# Side-chain choices for a minibinder against a bacterial Rieske domain-containing protein

A site made largely of loops poses an awkward chemical problem: a binder has to cover nonpolar side chains without burying nearby polar groups and leaving them unpaired. Here that site, a short strand with surrounding loops, belonged to a bacterial Rieske domain-containing protein, and the binder was an 87-residue helical minibinder.

Target sequence: MAERPVLVGLIPQAVVIDPGDQVSWISDAGNLRVEFDVNRCPFSSNVFQAPTGMRLLSGPPRPGSKAATYKYRLWLNDQLVGQGEVILREK

Starting binder: SSRKEILQERIERAFSELFRAIERRKLETDPKKIARISRRIRRLARRLEGRVKAVFAYYKKNPDPKLKRIAKAGRKVLKEAREVLAQ

Modelled complex:
């Protein structure tokens, strides 16, 4: 008989924002790190980090950011656990 | 909102703003923009320092492991701000 553990963590998903919006991430399972490619990021910085249970706030996209899908990597307790997407709509 | 929720929301915002400003400065190469971002980092650090003190003051009367963890994380990013500004 095999035991099959269920890992409880963030489920990667797409979030849709308009140019004035911001994204928030949170996990009670551990510290979070979110990282976009520096060359494909709509925000003023491409790295975001917060301790367990604290909301991590992106701030709004830079003025003039192109409407597009921006992918990010997600770490939980310094372990890569997935990817997500921020979909920036046109104004 | 409870006093705890307000304190937590305030420190979350201050923490994220400072963290972003530090990361933004690391990417910048223009001396004028670096100076401008550095002034912003100083303002944000003072704000976060006040929010960390308020959380610890609340914590002394209302212990909560999450608040302690958040306040300690705030101290760590404040240390990073000082290190970056010293460069």
């Amino acid at each position: 008989m095999a035991e099959r553990p269920v890992l409880v963590g963030l489920i990667p998903q797409a979030v849709v924002i308009d140019p004035g919006d911001q994204v928030s991430w949170i996990s009670d399972a551990g510290n979070l790190r979110v990282e976009f490619d520096v060359n494909r990021c709509p925000f003023s910085s491409n790295v975001f980090q917060a301790p367990t249970g604290m909301r991590l706030l992106s701030g709004p996209p830079r003025p003039g950011s192109k409407a597009a899908t921006y992918k990010y990597r997600l770490w939980l307790n310094d372990q890569l656990v997935g990817q997500g997407e921020v979909i920036l709509r046109e104004k | 909102s409870s006093r705890k929720e307000i304190l937590q929301e305030r420190i979350e915002r201050a923490f994220s703003e400072l963290f972003r400003a530090i990361e933004r400065r690391k990417l910048e190469t223009d001396p004028k923009k670096i100076a401008r971002i550095s002034r912003r980092i100083r303002r944000l650090a003072r704000r976060l320092e006040g929010r960390v003190k308020a959380v610890f003051a609340y914590y002394k009367k209302n212990p909560d492991p999450k608040l302690k963890r958040i306040a300690k994380a705030g101290r760590k990013v404040l240390k990073e701000a000082r290190e970056v500004l010293a460069q």

Nobody measured binding here, so every structure and outcome below came from a prediction model. Each variant added one mutation to the running best, initially the starting binder, and was compared with it.

## Variant 1: R20->E

This mutation reversed a charge on binder helix 1. The starting binder could not be placed reliably on the target, so R20 had no known partners. R20->E was expected to weaken the complex and was dropped. The variant's placement was also uncertain, leaving no contacts to explain the loss.

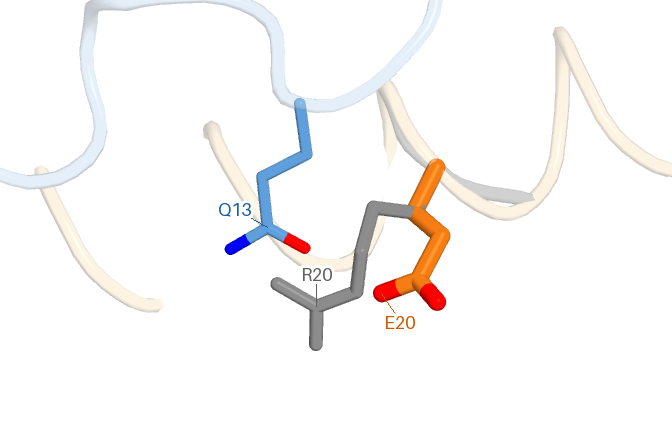
R20->E near target Q13, with the old binder laid onto the new pose, the old side chain in gray, the new one in orange and the target in blue. Each close-up shows one of several predicted models, with close polar atoms joined by dashes; some don't hold up in repeat predictions, and the text doesn't count them.

## Variant 2: E12->D

Binder E12, also on helix 1 and without assignable contacts, was shortened by one methylene while keeping its charge. E12->D likely disfavored complex formation. No trustworthy pose emerged, so lost reach was only a possible explanation.

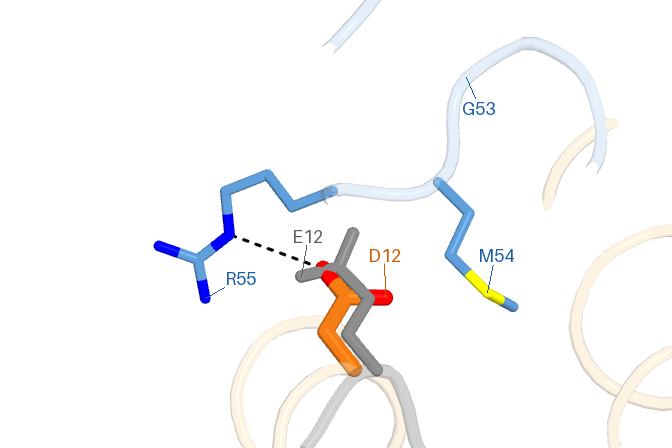
E12->D beside target G53, M54 and R55.

## Variant 3: F19->I

On helix 1, binder F19, whose partners were likewise unknown, traded its ring for a branched aliphatic group. The predicted consequence for complex formation was a loss. The binding mode stayed unresolved, although isoleucine's smaller packing surface may have mattered.

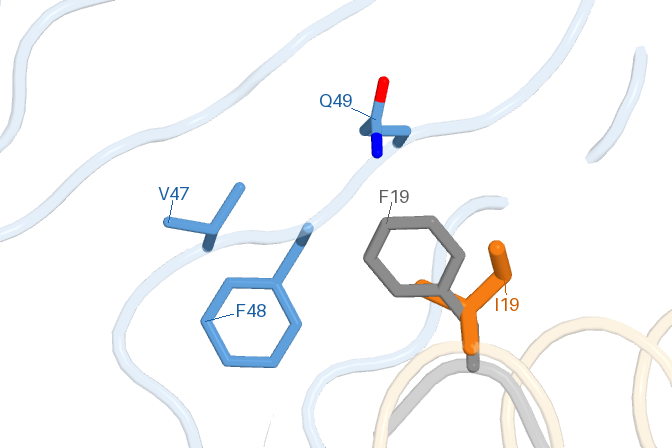
F19->I beside target V47, F48 and Q49.

## Variant 4: S16->T

Binder S16, another helix 1 residue with no dependable contacts, kept its hydroxyl and acquired a methyl group. Taken alone, S16->T was predicted to bind less tightly than the running best. This variant could not be docked with confidence either. Threonine's branch may have crowded its surroundings.

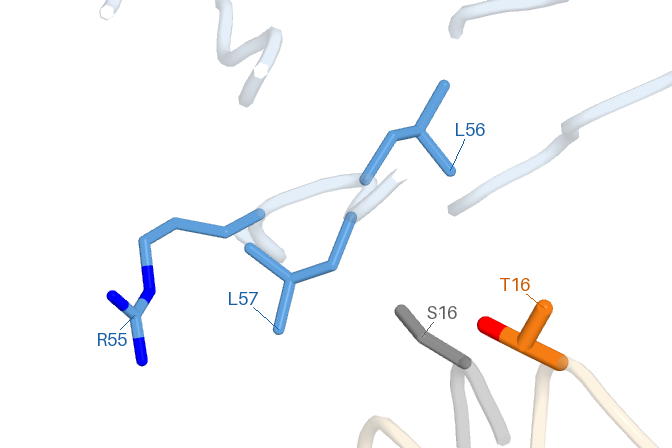
S16->T beside target R55, L56 and L57.

## Variant 5: F15->Y

This mutation added a hydroxyl to binder F15, a helix 1 ring with no established partners. According to the prediction, the variant bound far better than the running best, and it took over that role.

The binder now had a well-defined pose, with Y15 against target A50, P51 and M54. Tyrosine may have suited a partly exposed patch, covering nonpolar atoms while presenting a polar tip to water. No hydrogen bond was assigned to Y15, however, so the contacts did not fully explain the size of the gain.

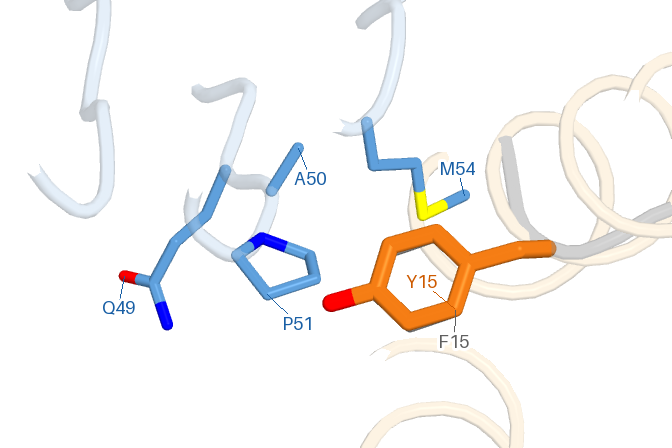
F15->Y beside target Q49, A50, P51 and M54.

## Variant 6: R13->F

Binder R13 on helix 1 only grazed target L57. With phenylalanine there, the modelled hold on the target was about the same, and arginine stayed. F13 did rest against L57, but the added nonpolar contact apparently offered no net benefit.

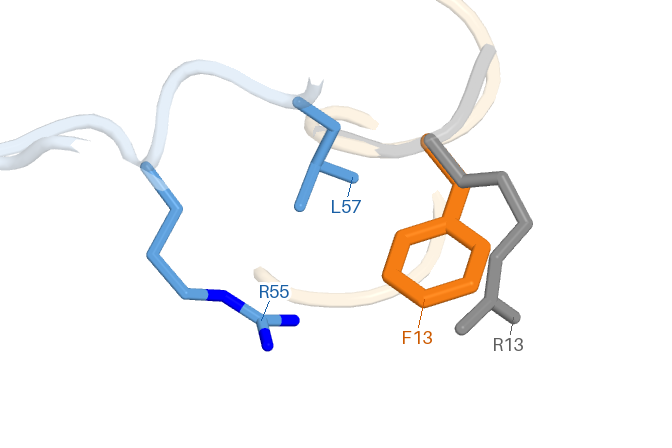
R13->F beside target R55 and L57.

## Variant 7: I70->F

Over on helix 3, binder I70 lay against target M54. I70->F was expected to strengthen the complex greatly, making F15->Y + I70->F the running best.

F70 kept the M54 contact and also reached target G53, while binder R24 picked up target S44. Glycine leaves its backbone accessible, and a broad, flat ring probably covered that part of the loop better than isoleucine could.

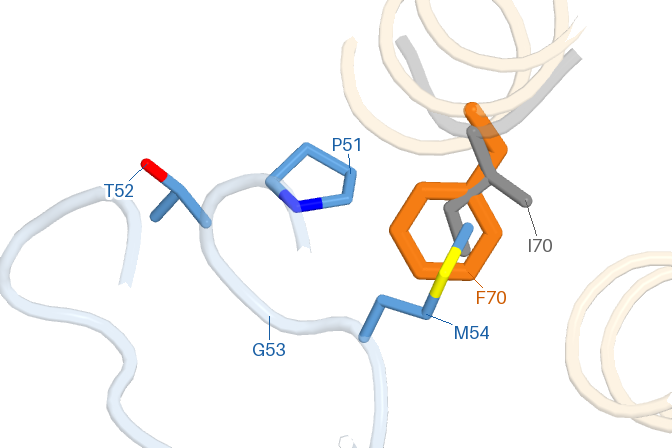
I70->F beside target P51, T52, G53 and M54.

## Variant 8: E12->D

In the running best, binder E12 touched target M54 and R55, forming both a backbone hydrogen bond and a salt bridge with R55. Shortening it to aspartate in this background likely disfavored complex formation by a wide margin.

D12 still touched both residues but lost both polar interactions, presumably because its carboxylate fell short. New contacts from binder R13 to target L57 and binder R20 to target G59 did not compensate.

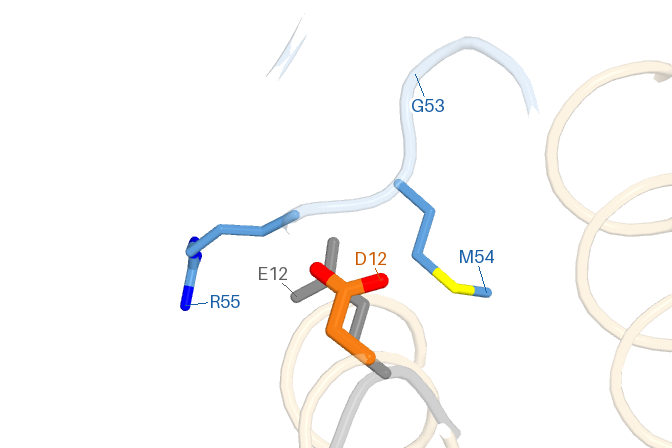
E12->D with target G53, M54 and R55 drawn.

## Variant 9: Y15->S

Binder Y15 covered target A50, P51 and M54, and serine kept a hydroxyl while removing the ring. The computed consequence was a large loss in complex formation. The binder no longer settled into a reliable pose. Together with the phenylalanine result, this suggested that the position needed both ring and hydroxyl.

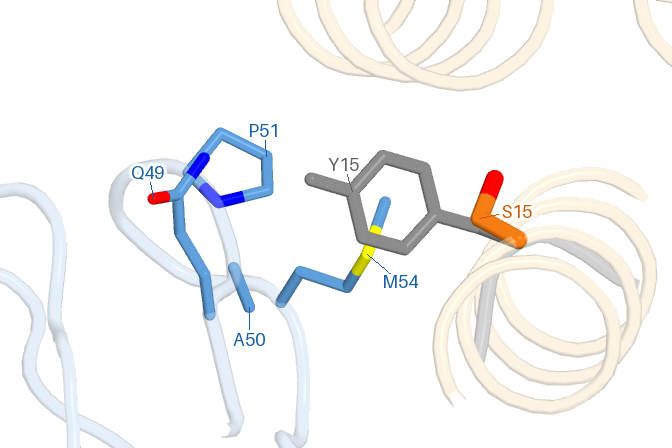
Y15->S, laid onto the earlier design's pose, beside target Q49, A50, P51 and M54.

## Variant 10: F19->V

Binder F19 lay along the target strand, across V47, F48 and Q49. On its own, F19->V was predicted to bind less tightly than the running best. V19 merely brushed Q49, so it was probably too short to span the strand, a reading that also fitted the earlier isoleucine result.

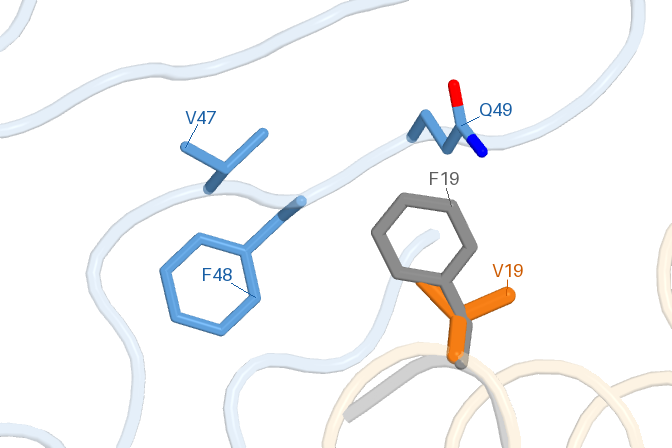
F19->V beside target V47, F48 and Q49.

## Variant 11: E23->V

Binder E23 on helix 1 leaned on target V47. Changing it to valine loosened the predicted hold on the target. V23 nevertheless touched both V47 and S45, and binder R20 also reached target S45. These contacts did not explain the loss, although valine's lower preference for helices may have contributed.

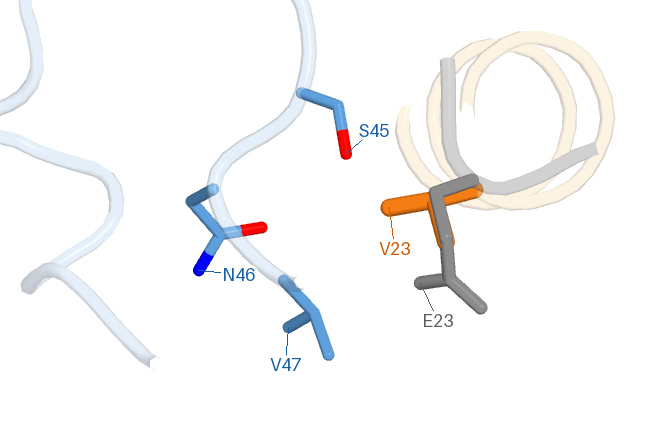
E23->V beside target S45, N46 and V47.

## Variant 12: F70->H

Binder F70 covered target G53 and M54, and histidine offered a smaller, more polar ring. F70->H was expected to weaken the complex.

H70 retained only M54, and binder R69 lost its packing against target T52, although binder Y15 gained a hydrogen bond to the target Q49 backbone. Like isoleucine, histidine missed G53, which supported the idea that this loop favored a broad nonpolar face.

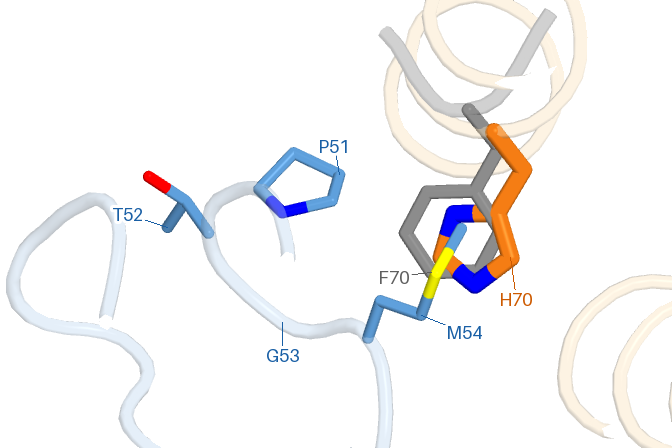
F70->H beside target P51, T52, G53 and M54.

## Variant 13: S16->I

Binder S16 sat against target L57 and hydrogen-bonded to its backbone. S16->I likely disfavored complex formation strongly. No dependable pose remained. Isoleucine's side chain could not supply that bond, and its branched bulk, like threonine's, may have obstructed a close approach.

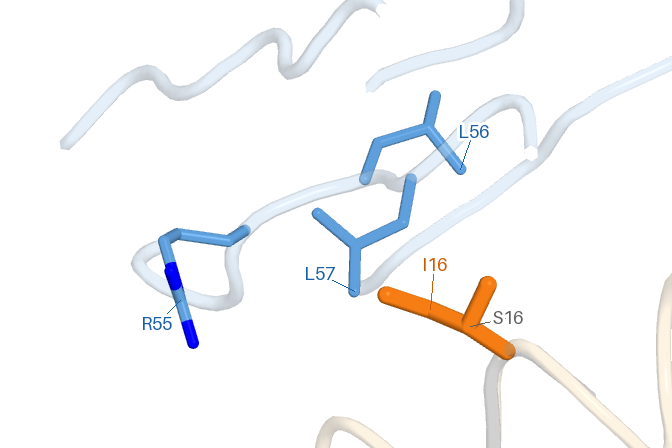
S16->I, laid onto the earlier design's pose, beside target R55, L56 and L57.

## Variant 14: S16->F

The same binder serine, with its bond to the target L57 backbone, was next replaced by an aromatic residue. The predicted result was a large loss in complex formation.

F16 spread across target Q49, A50, M54, R55, L56 and L57, but the hydrogen bond was gone. Binder E12, Y15 and F19 lost packing against target R55, A50 and V47, respectively, although Y15 gained a bond to the Q49 backbone. The ring apparently made room for itself at its neighbors' expense.

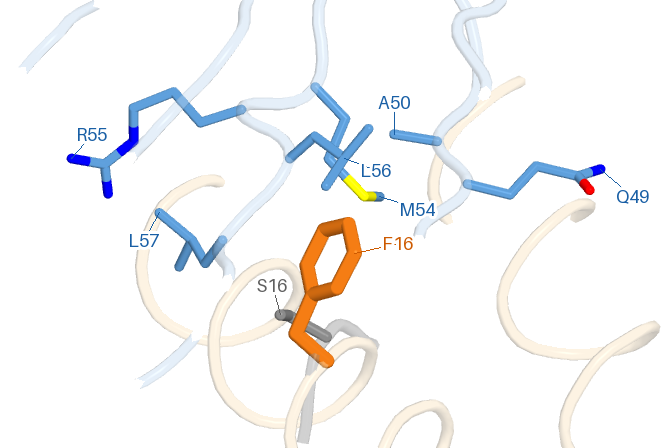
S16->F beside target Q49, A50, M54, R55, L56 and L57.

## Variant 15: E12->W

Tryptophan replaced binder E12, which had touched target M54 and paired with target R55. According to the prediction, this variant bound far worse than the running best. Its position on the target became uncertain. Given the aspartate results, the site probably required both negative charge and glutamate's reach, which a bulky neutral ring could not replace.

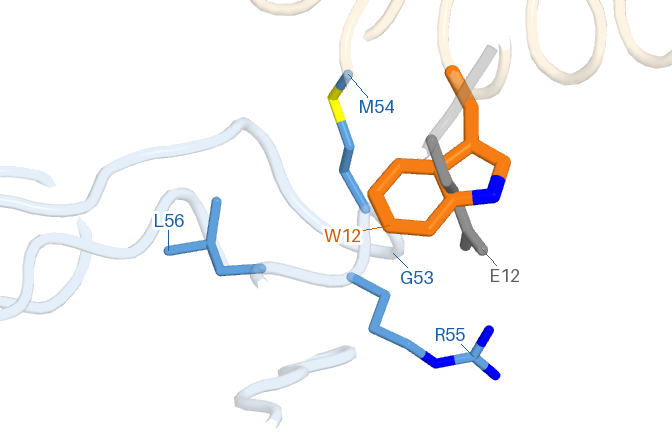
E12->W beside target G53, M54, R55 and L56.

## Variant 16: F19->S

Binder F19, spanning target V47, F48 and Q49, was cut back to serine. The modelled hold on the target became looser. Like valine, S19 made only glancing contact with Q49. Polar and nonpolar replacements had now both fallen short, pointing to lost ring surface as the likely cause.

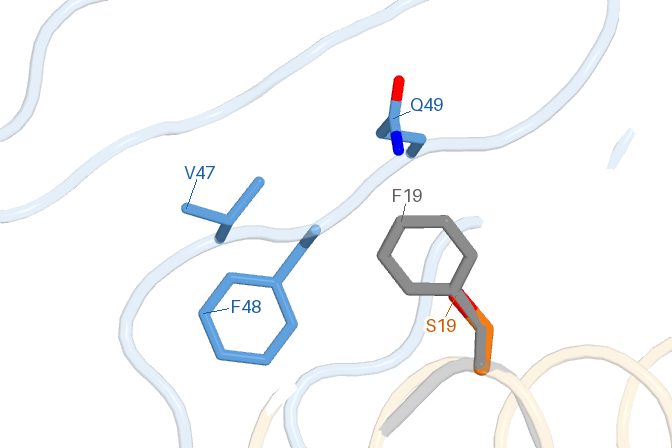
F19->S beside target V47, F48 and Q49.

## Variant 17: R20->H

Binder R20 rested against target F48 and S58 and hydrogen-bonded to the L57 backbone. R20->H was expected to weaken the complex severely.

H20 kept all of those interactions, and the only contact lost was between binder L27 and target V38. That hardly explained so large an effect. Since glutamate had also fared worse here, arginine's positive charge or length may have mattered.

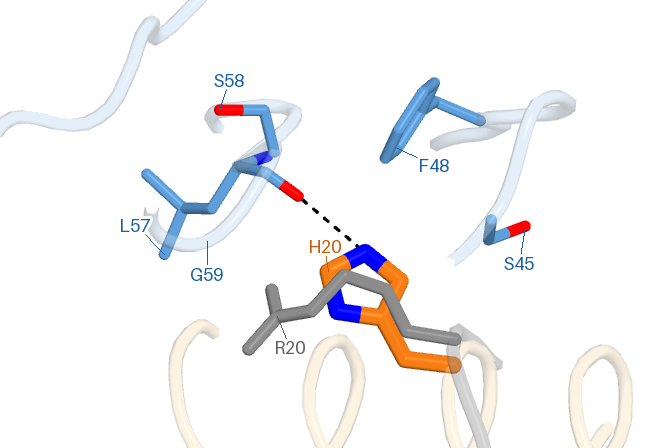
R20->H beside target S45, F48, L57, S58 and G59.

## Variant 18: R24->E

Binder R24 on helix 1 touched target S44, and glutamate reversed its charge. R24->E likely favored complex formation, and the variant became the running best.

E24 touched the same serine, so the contacts did not explain the gain. One possibility was a better charge balance in an arginine- and lysine-rich stretch of the binder.

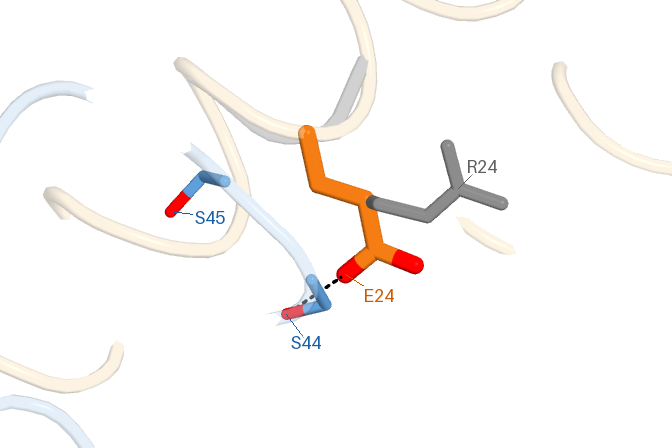
R24->E beside target S44 and S45.

## The overall best: F15->Y + R24->E + I70->F

The design carrying these three mutations had a confidently modelled interface and was predicted to bind far better than the starting binder.

Final sequence: SSRKEILQERIERAYSELFRAIEERKLETDPKKIARISRRIRRLARRLEGRVKAVFAYYKKNPDPKLKRFAKAGRKVLKEAREVLAQ

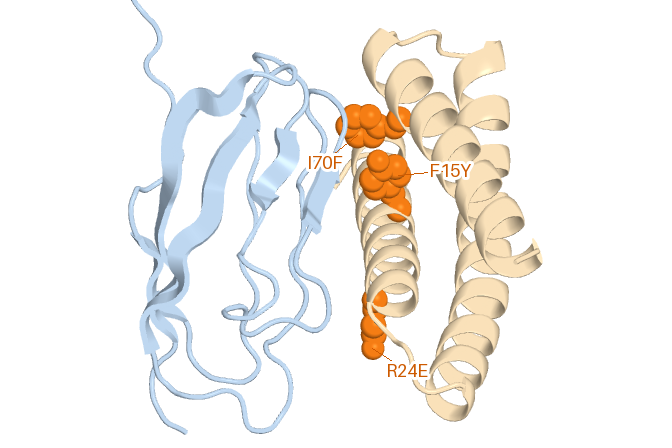
The whole final complex, with the target in pale blue, the binder in pale orange and the side chains of F15->Y + R24->E + I70->F as orange spheres.

## What this target wants from a binder

The predictions favored an interface carried mainly by binder helix 1, with polar anchors set among aromatic rings. Position 12 did best with glutamate, long enough to pair with target R55. Position 16 favored a small serine bonded to the target L57 backbone, and position 20 an arginine that shared that backbone and lay against target F48 and S58. Among these anchors, tyrosine at 15 covered target A50, P51 and M54, while phenylalanine at 19 spanned the strand from V47 to Q49. Farther along, glutamate was preferred to valine at 23 and to arginine at 24.

On helix 3, the predictions favored phenylalanine at 70, over target G53 and M54. Binder K66, R69 and A73 also met the target loop from P51 to G53, and L27 on helix 1 met target V38, but none of these was varied.

The changes to avoid, by these predictions, were added bulk at 16, a shorter acid or a large ring at 12, loss of the hydroxyl at 15, smaller side chains at 15, 19 or 70, and histidine or glutamate at 20. Extra contacts alone were a poor guide, since the mutations at 13 and 23 and phenylalanine at 16 all touched more of the target without improving predicted binding.